# Mutations in an antibody Fv directed at a VOC domain-containing protein

The target was a VOC domain-containing protein, and the binder was an antibody Fv with heavy and light variable domains. The site comprised strands bearing aromatic side chains and the loops around them, one of which was acidic.

Target sequence: MYDHIGLRVRNLDASVRFYTAALAPLGHILCCKDETSAGLGPKGEPALWLYLDTTSTKGAAHIAFRANDHTAVARFHSEGLKAGGTDNGGAGPRADYGPTYYAAFLIDPDGNNIEAMSQ

Starting design: VH: QVQLQQPGAELVKPGASVKLSCKASGYTFTPDYMHWVKQRPGRGLEWIGRILPLFGIVAYNEKFKSKATLTVDKPSSTAYMALSSLTSADSAVYYCARQELKNMFAMAYWGQGTTLTVSS VL: QAVVTQESALTTSPGETVTLTCRSSTGAVTDESYLNWVQEKPDHLFTGLIGGTSNRVPGVPARFSGSLIGDKAALTITGGQTEDEAIYFCALLYNGQYVFGGGTKLTVL

All structures and all verdicts on binding came from computed predictions, not measurements. Residues were numbered sequentially along each chain; binder residues are labelled heavy or light, and all others belong to the target.

Initially, the heavy chain covered target His4, Trp49 and Tyr51, while heavy Arg50 formed a salt bridge with Asp34. The light chain met the stretch from Lys33 to Glu35.

## The aromatic face and the acidic loop

Trial 1 combined heavy F29R/Y33I/L54F with light G96Y and scored far below the starting design. Heavy Phe29 had rested against His4, and heavy Tyr33 had hydrogen-bonded to Ser37, which an isoleucine side chain cannot do. Heavy Leu54 had only grazed the target, and light Gly96 had bonded to Glu35 through its backbone. The variant could not be placed reliably, so the cause remained uncertain.

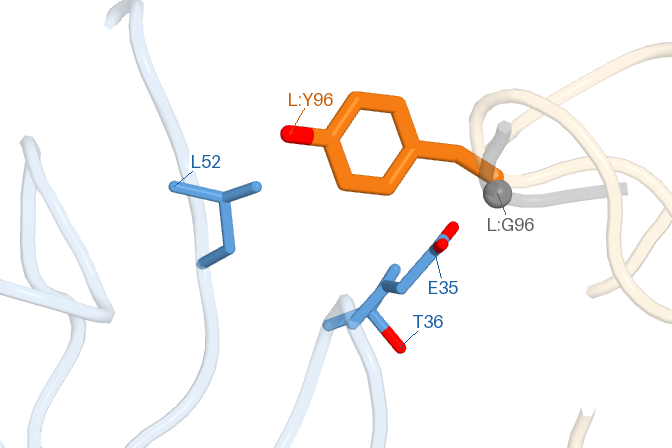
Light G96Y is shown with Glu35, Thr36 and Leu52, with the old side chain in gray, the new one in orange and target residues in blue. The close-ups each come from a single predicted structure, whose polar contacts are dashed; the discussion ignores those that don't recur across predictions.

Trial 2, heavy P31I/L52P/M104Q with light G96F, scored far above the starting design. Heavy Ile31 kept proline's contacts with His4 and Trp49 and its backbone hydrogen bond to Tyr51, and also packed against that tyrosine. Heavy Pro52 lay against Tyr51 as leucine had. Heavy Gln104 replaced a glancing methionine contact with a hydrogen bond to the Cys31 backbone.

Light Phe96 retained the backbone bond to Glu35 and laid its ring against Glu35, Thr36 and Leu52, while heavy Tyr33 gained a hydrogen bond to Thr36. Fuller packing and new polar contacts probably contributed, although no mutation was tested alone. This variant became the current lead.

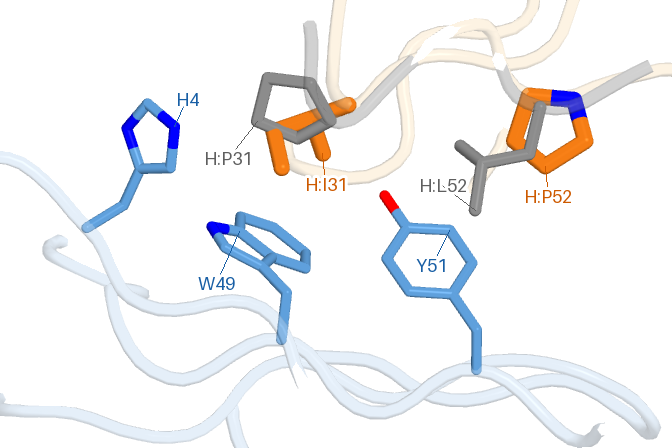
Heavy P31I/L52P is shown with target His4, Trp49 and Tyr51.

In trial 3, heavy Y33F/F55L with light Y34N/N95T ranked much lower than the current lead. Without its hydroxyl, heavy residue 33 lost the hydrogen bonds to Thr36 and Ser37. Heavy Leu55 gained a backbone bond to Arg8 but no longer covered Gly6 and Leu7. Light Asn34 bonded to Asp34 and light Thr95 to Glu35, whereas light Phe96 lost its hold on Glu35. The new bonds apparently did not offset the losses.

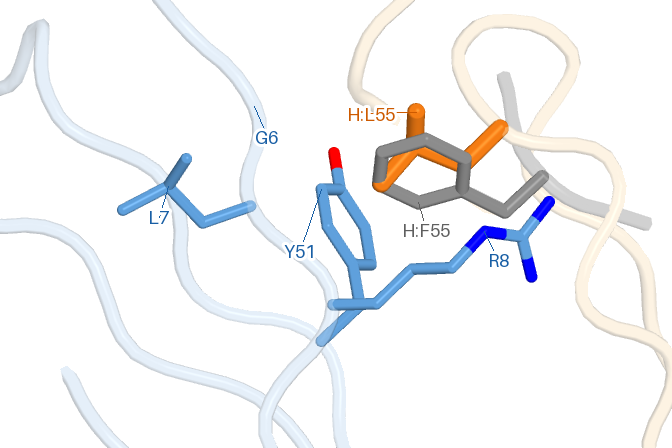
Heavy F55L is shown beside target Gly6, Leu7, Arg8 and Tyr51.

## Around His4 and the neighbouring strands

Trial 4 introduced heavy T30N and light V29I/S33T, and came out ahead in the prediction. Heavy Thr30 had only brushed His4 and Tyr51, whereas asparagine, with its polar amide, hydrogen-bonded to His4. Neither light position made steady target contact before or after, although light Asn95 gained a backbone bond to Glu35. The His4 bond was a plausible but unisolated contributor. All three mutations were carried into the current lead.

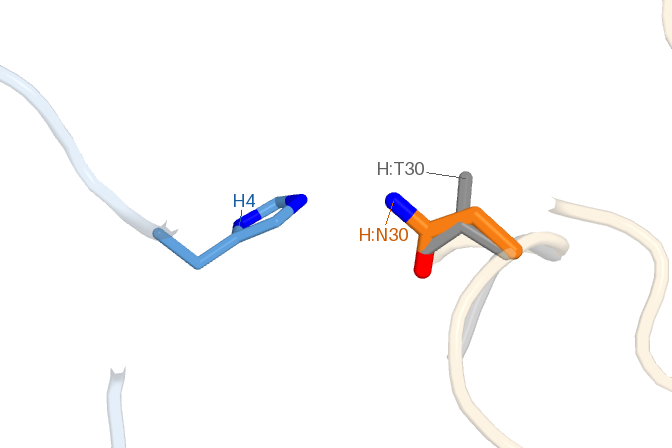
Heavy T30N is shown next to target His4.

Heavy I31V/P52H/F55Y with light L93M, in trial 5, was predicted to weaken binding greatly. All three heavy positions had contacted Tyr51, and light Leu93 had lain against Asp34 and Glu35. Larger, more polar groups at heavy 52 and 55 may have disturbed the packing around Tyr51, but no dependable complex emerged to confirm this.

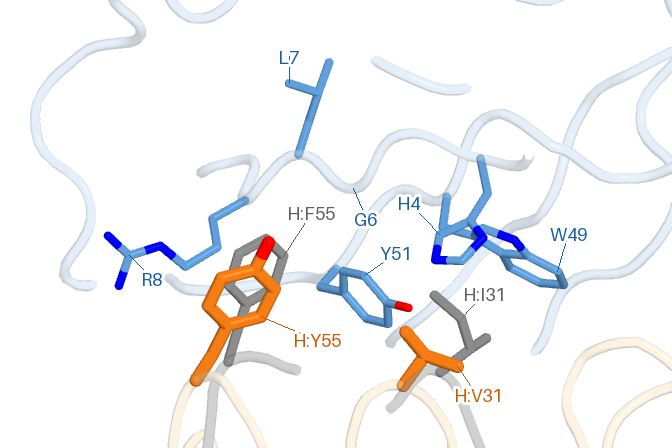
Heavy I31V/F55Y is shown among target His4, Gly6, Leu7, Arg8, Trp49 and Tyr51.

Trial 6, heavy F55M/L101R/K102Y with light N95H, scored far below the current lead. It removed the ring covering Gly6 through Arg8 and put a charge where heavy Leu101 had met Trp49. Heavy Lys102 had contacted Pro46, and light Asn95 had bonded to Glu35. Lost nonpolar packing was a possible cause, though the new arrangement was unresolved.

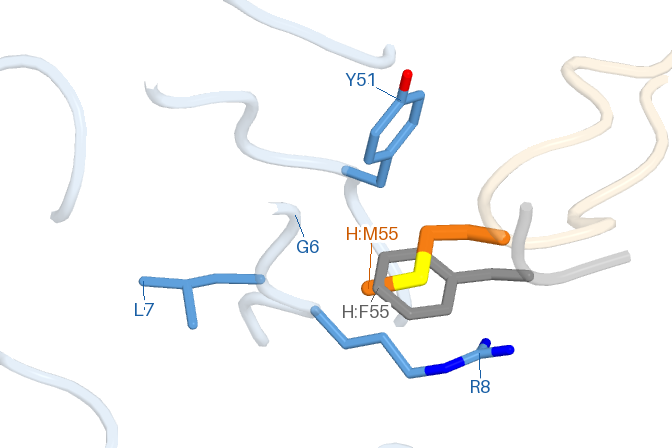
Heavy F55M is shown with target Gly6, Leu7, Arg8 and Tyr51.

With heavy I31G/L54E and light Y94V/F96L, trial 7 came out far behind in the prediction. Heavy Gly31, lacking a side chain, gave up His4 and Trp49, and its backbone bond to Tyr51 also disappeared. Light Leu96 held Glu35 but did not reach Thr36 or Leu52. Heavy Glu54 made no steady contact and light Val94 remained peripheral, so the smaller residues at heavy 31 and light 96 seemed the likelier causes.

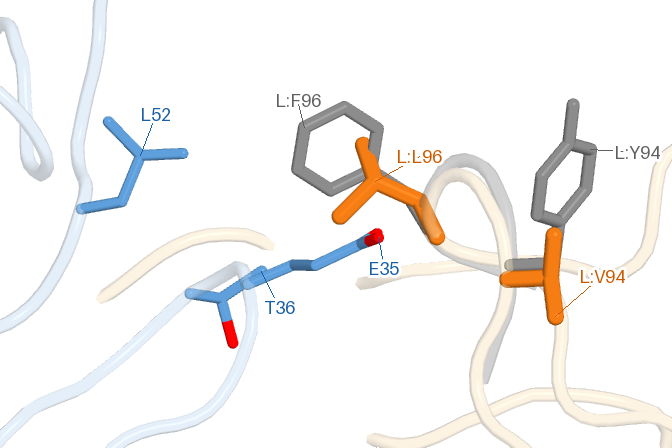
Light Y94V/F96L is shown near target Glu35, Thr36 and Leu52.

## The heavy-chain loops around Tyr51

Trial 8 tested heavy I31Q/P52W/F55Y, which ranked much lower than the current lead. These positions had surrounded Tyr51 with nonpolar side chains. Tryptophan in place of compact proline could have crowded that space, but the prediction gave no trustworthy placement.

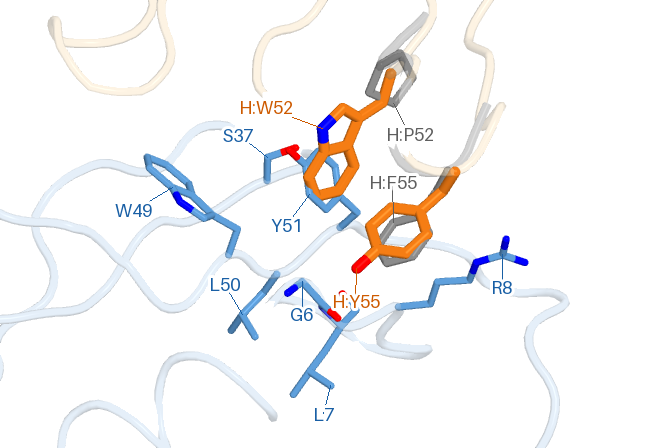
Heavy P52W/F55Y is laid onto the earlier design's pose, near target Gly6, Arg8, Ser37, Trp49 and Tyr51.

In trial 9, heavy N30T/I31P/P52F with light F96G scored far below the current lead. Three of these mutations restored starting residues: heavy Thr30 lost the His4 hydrogen bond, heavy Pro31 lacked the Trp49 contact, and light Gly96 kept only its backbone bond to Glu35. Heavy Phe52 still touched Tyr51. The result supported the earlier substitutions as a group without separating their effects.

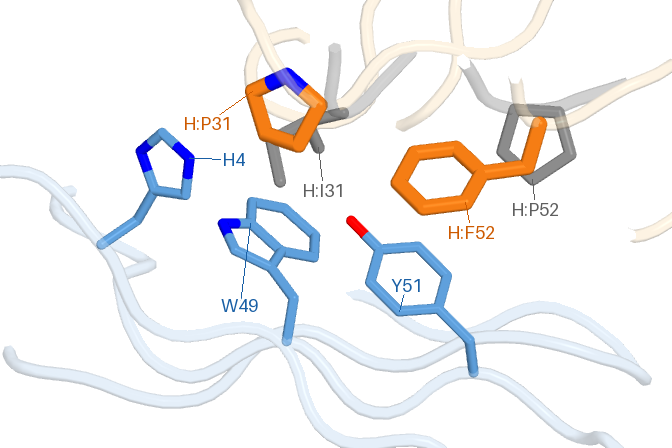
Heavy I31P/P52F is shown with target His4, Trp49 and Tyr51.

A large weakening of binding was predicted for trial 10, heavy L54E/F55Y with light Y98W. Heavy Leu54 and light Tyr98 had made only marginal contacts, whereas heavy Phe55 had nestled against Gly6, Leu7, Arg8 and Tyr51. An added hydroxyl might have fitted poorly there, but without a reliable structure the other mutations could not be excluded.

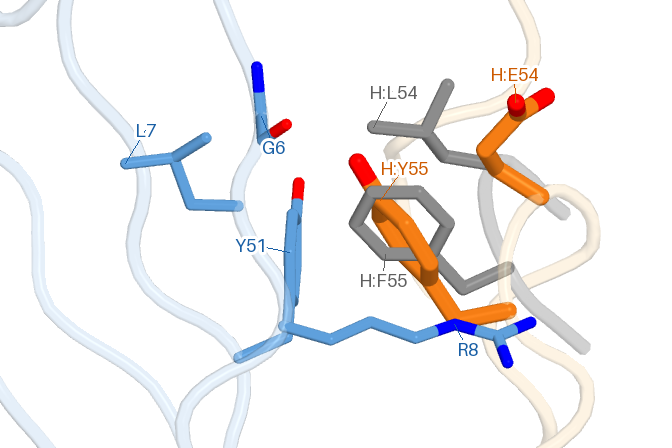
Heavy L54E/F55Y is shown beside target Gly6, Leu7, Arg8 and Tyr51.

## The Asp34 loop and the Trp49 surface

Trial 11, heavy I31F/L54F/F105W, fell far behind the current lead in the prediction. Heavy Ile31 had rested on His4 and Trp49, and heavy Phe105 along Cys32, Lys33 and Asp34. Each mutation added aromatic bulk, suggesting crowding, although the variant's contacts could not be established.

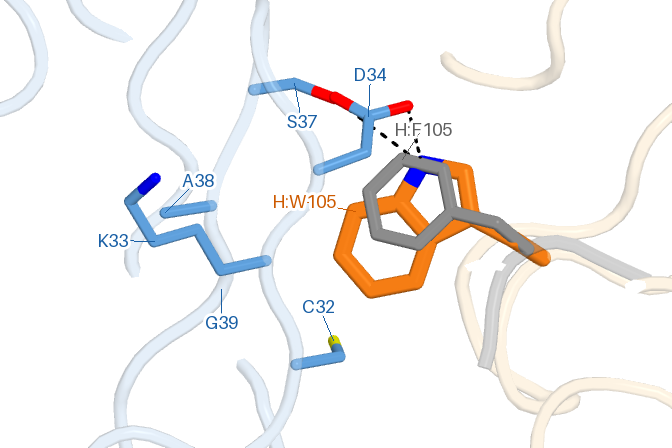
Heavy F105W is shown with target Cys32, Lys33, Asp34 and Ser37.

Heavy R50V/L101M with light F96H ranked much lower in trial 12. Valine could reproduce neither the salt bridge from heavy Arg50 to Asp34 nor its hydrogen bond to Thr36. The other mutations altered the residue facing Trp49 and put a smaller, more polar ring at light 96. No convincing complex was obtained, so the salt bridge's importance remained an inference.

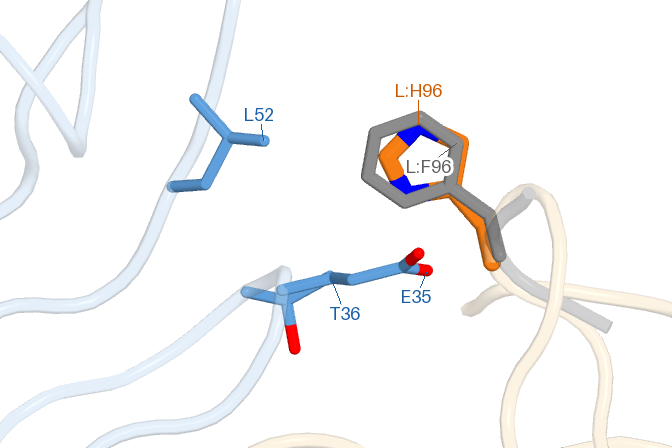
Light F96H is laid onto the earlier design's pose, beside target Glu35, Thr36 and Leu52.

Trial 13, light D31E/E32R/L93E/F96Y, scored far below the current lead. Light positions 31 and 32 stayed without steady target contact. Light Glu93 bonded to the Glu35 backbone but brought a negative charge close to Asp34 and Glu35, where leucine had been neutral, making repulsion a likely factor. Light Tyr96 also lost the contact with Leu52.

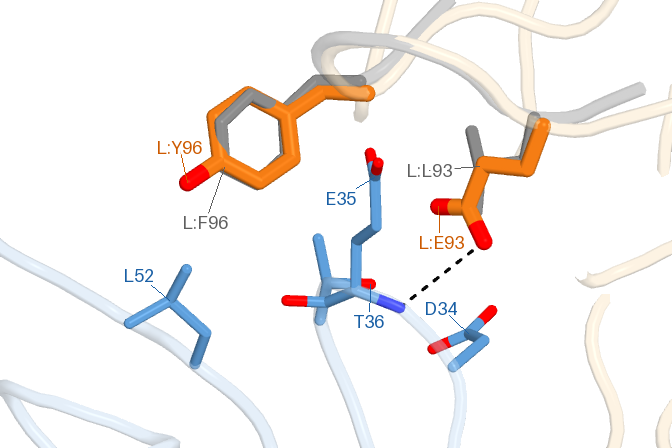
Light L93E/F96Y is shown with target Asp34, Glu35, Thr36 and Leu52.

In trial 14, heavy P52E/L101Y with light Y94F was predicted to weaken binding sharply. Heavy Pro52 had met Tyr51 and heavy Leu101 had met Trp49, while light Tyr94 had only skimmed Glu35. Added charge or bulk may have suited those aromatic surfaces poorly, but the modelled placement was too uncertain to tell.

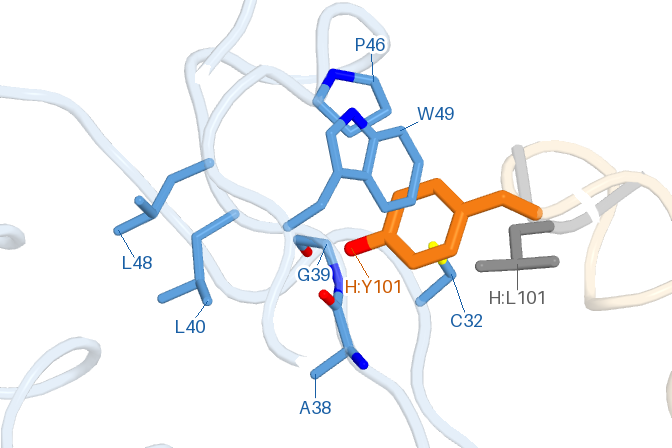
Heavy L101Y is laid onto the earlier design's pose, near target Cys32, Pro46, Leu48 and Trp49.

## The interface as a whole

The best design came from trial 4 and ranked far higher than the start. It carried heavy T30N/P31I/L52P/M104Q and light V29I/S33T/G96F.

Final design: VH: QVQLQQPGAELVKPGASVKLSCKASGYTFNIDYMHWVKQRPGRGLEWIGRIPPLFGIVAYNEKFKSKATLTVDKPSSTAYMALSSLTSADSAVYYCARQELKNQFAMAYWGQGTTLTVSS VL: QAVVTQESALTTSPGETVTLTCRSSTGAITDETYLNWVQEKPDHLFTGLIGGTSNRVPGVPARFSGSLIGDKAALTITGGQTEDEAIYFCALLYNFQYVFGGGTKLTVL

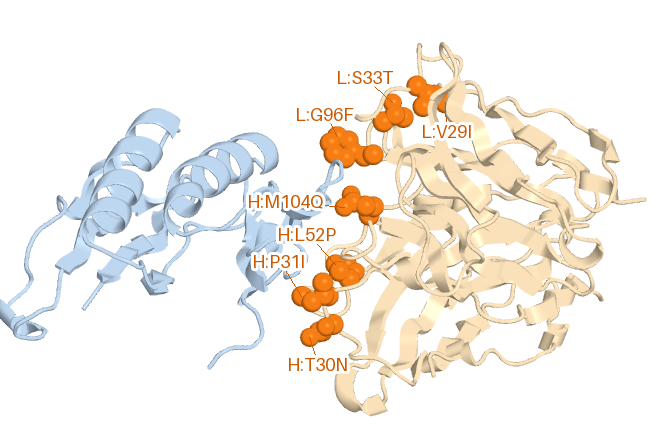
The final complex is shown with the target in pale blue, the binder in pale orange and side chains differing from the start as orange spheres.

The predictions favored nonpolar side chains over target Trp49 and Tyr51: isoleucine at heavy 31, compact proline at heavy 52, phenylalanine at heavy 55 and leucine at heavy 101. Around them, they favored hydrogen bonds from heavy Asn30 to His4, heavy Tyr33 to Thr36 and Ser37, and heavy Gln104 to the Cys31 backbone. The acidic loop was best matched by positive heavy Arg50, neutral light Leu93 and the rings of heavy Phe105, light Tyr34 and light Phe96.

Because mutations always came in groups, these preferences were inferred. The predictions argued against placing negative charge beside Asp34 and Glu35, removing the heavy Tyr33 hydroxyl or the heavy Arg50 charge, enlarging heavy 52, and replacing heavy Ile31, heavy Phe55, heavy Leu101 or light Phe96.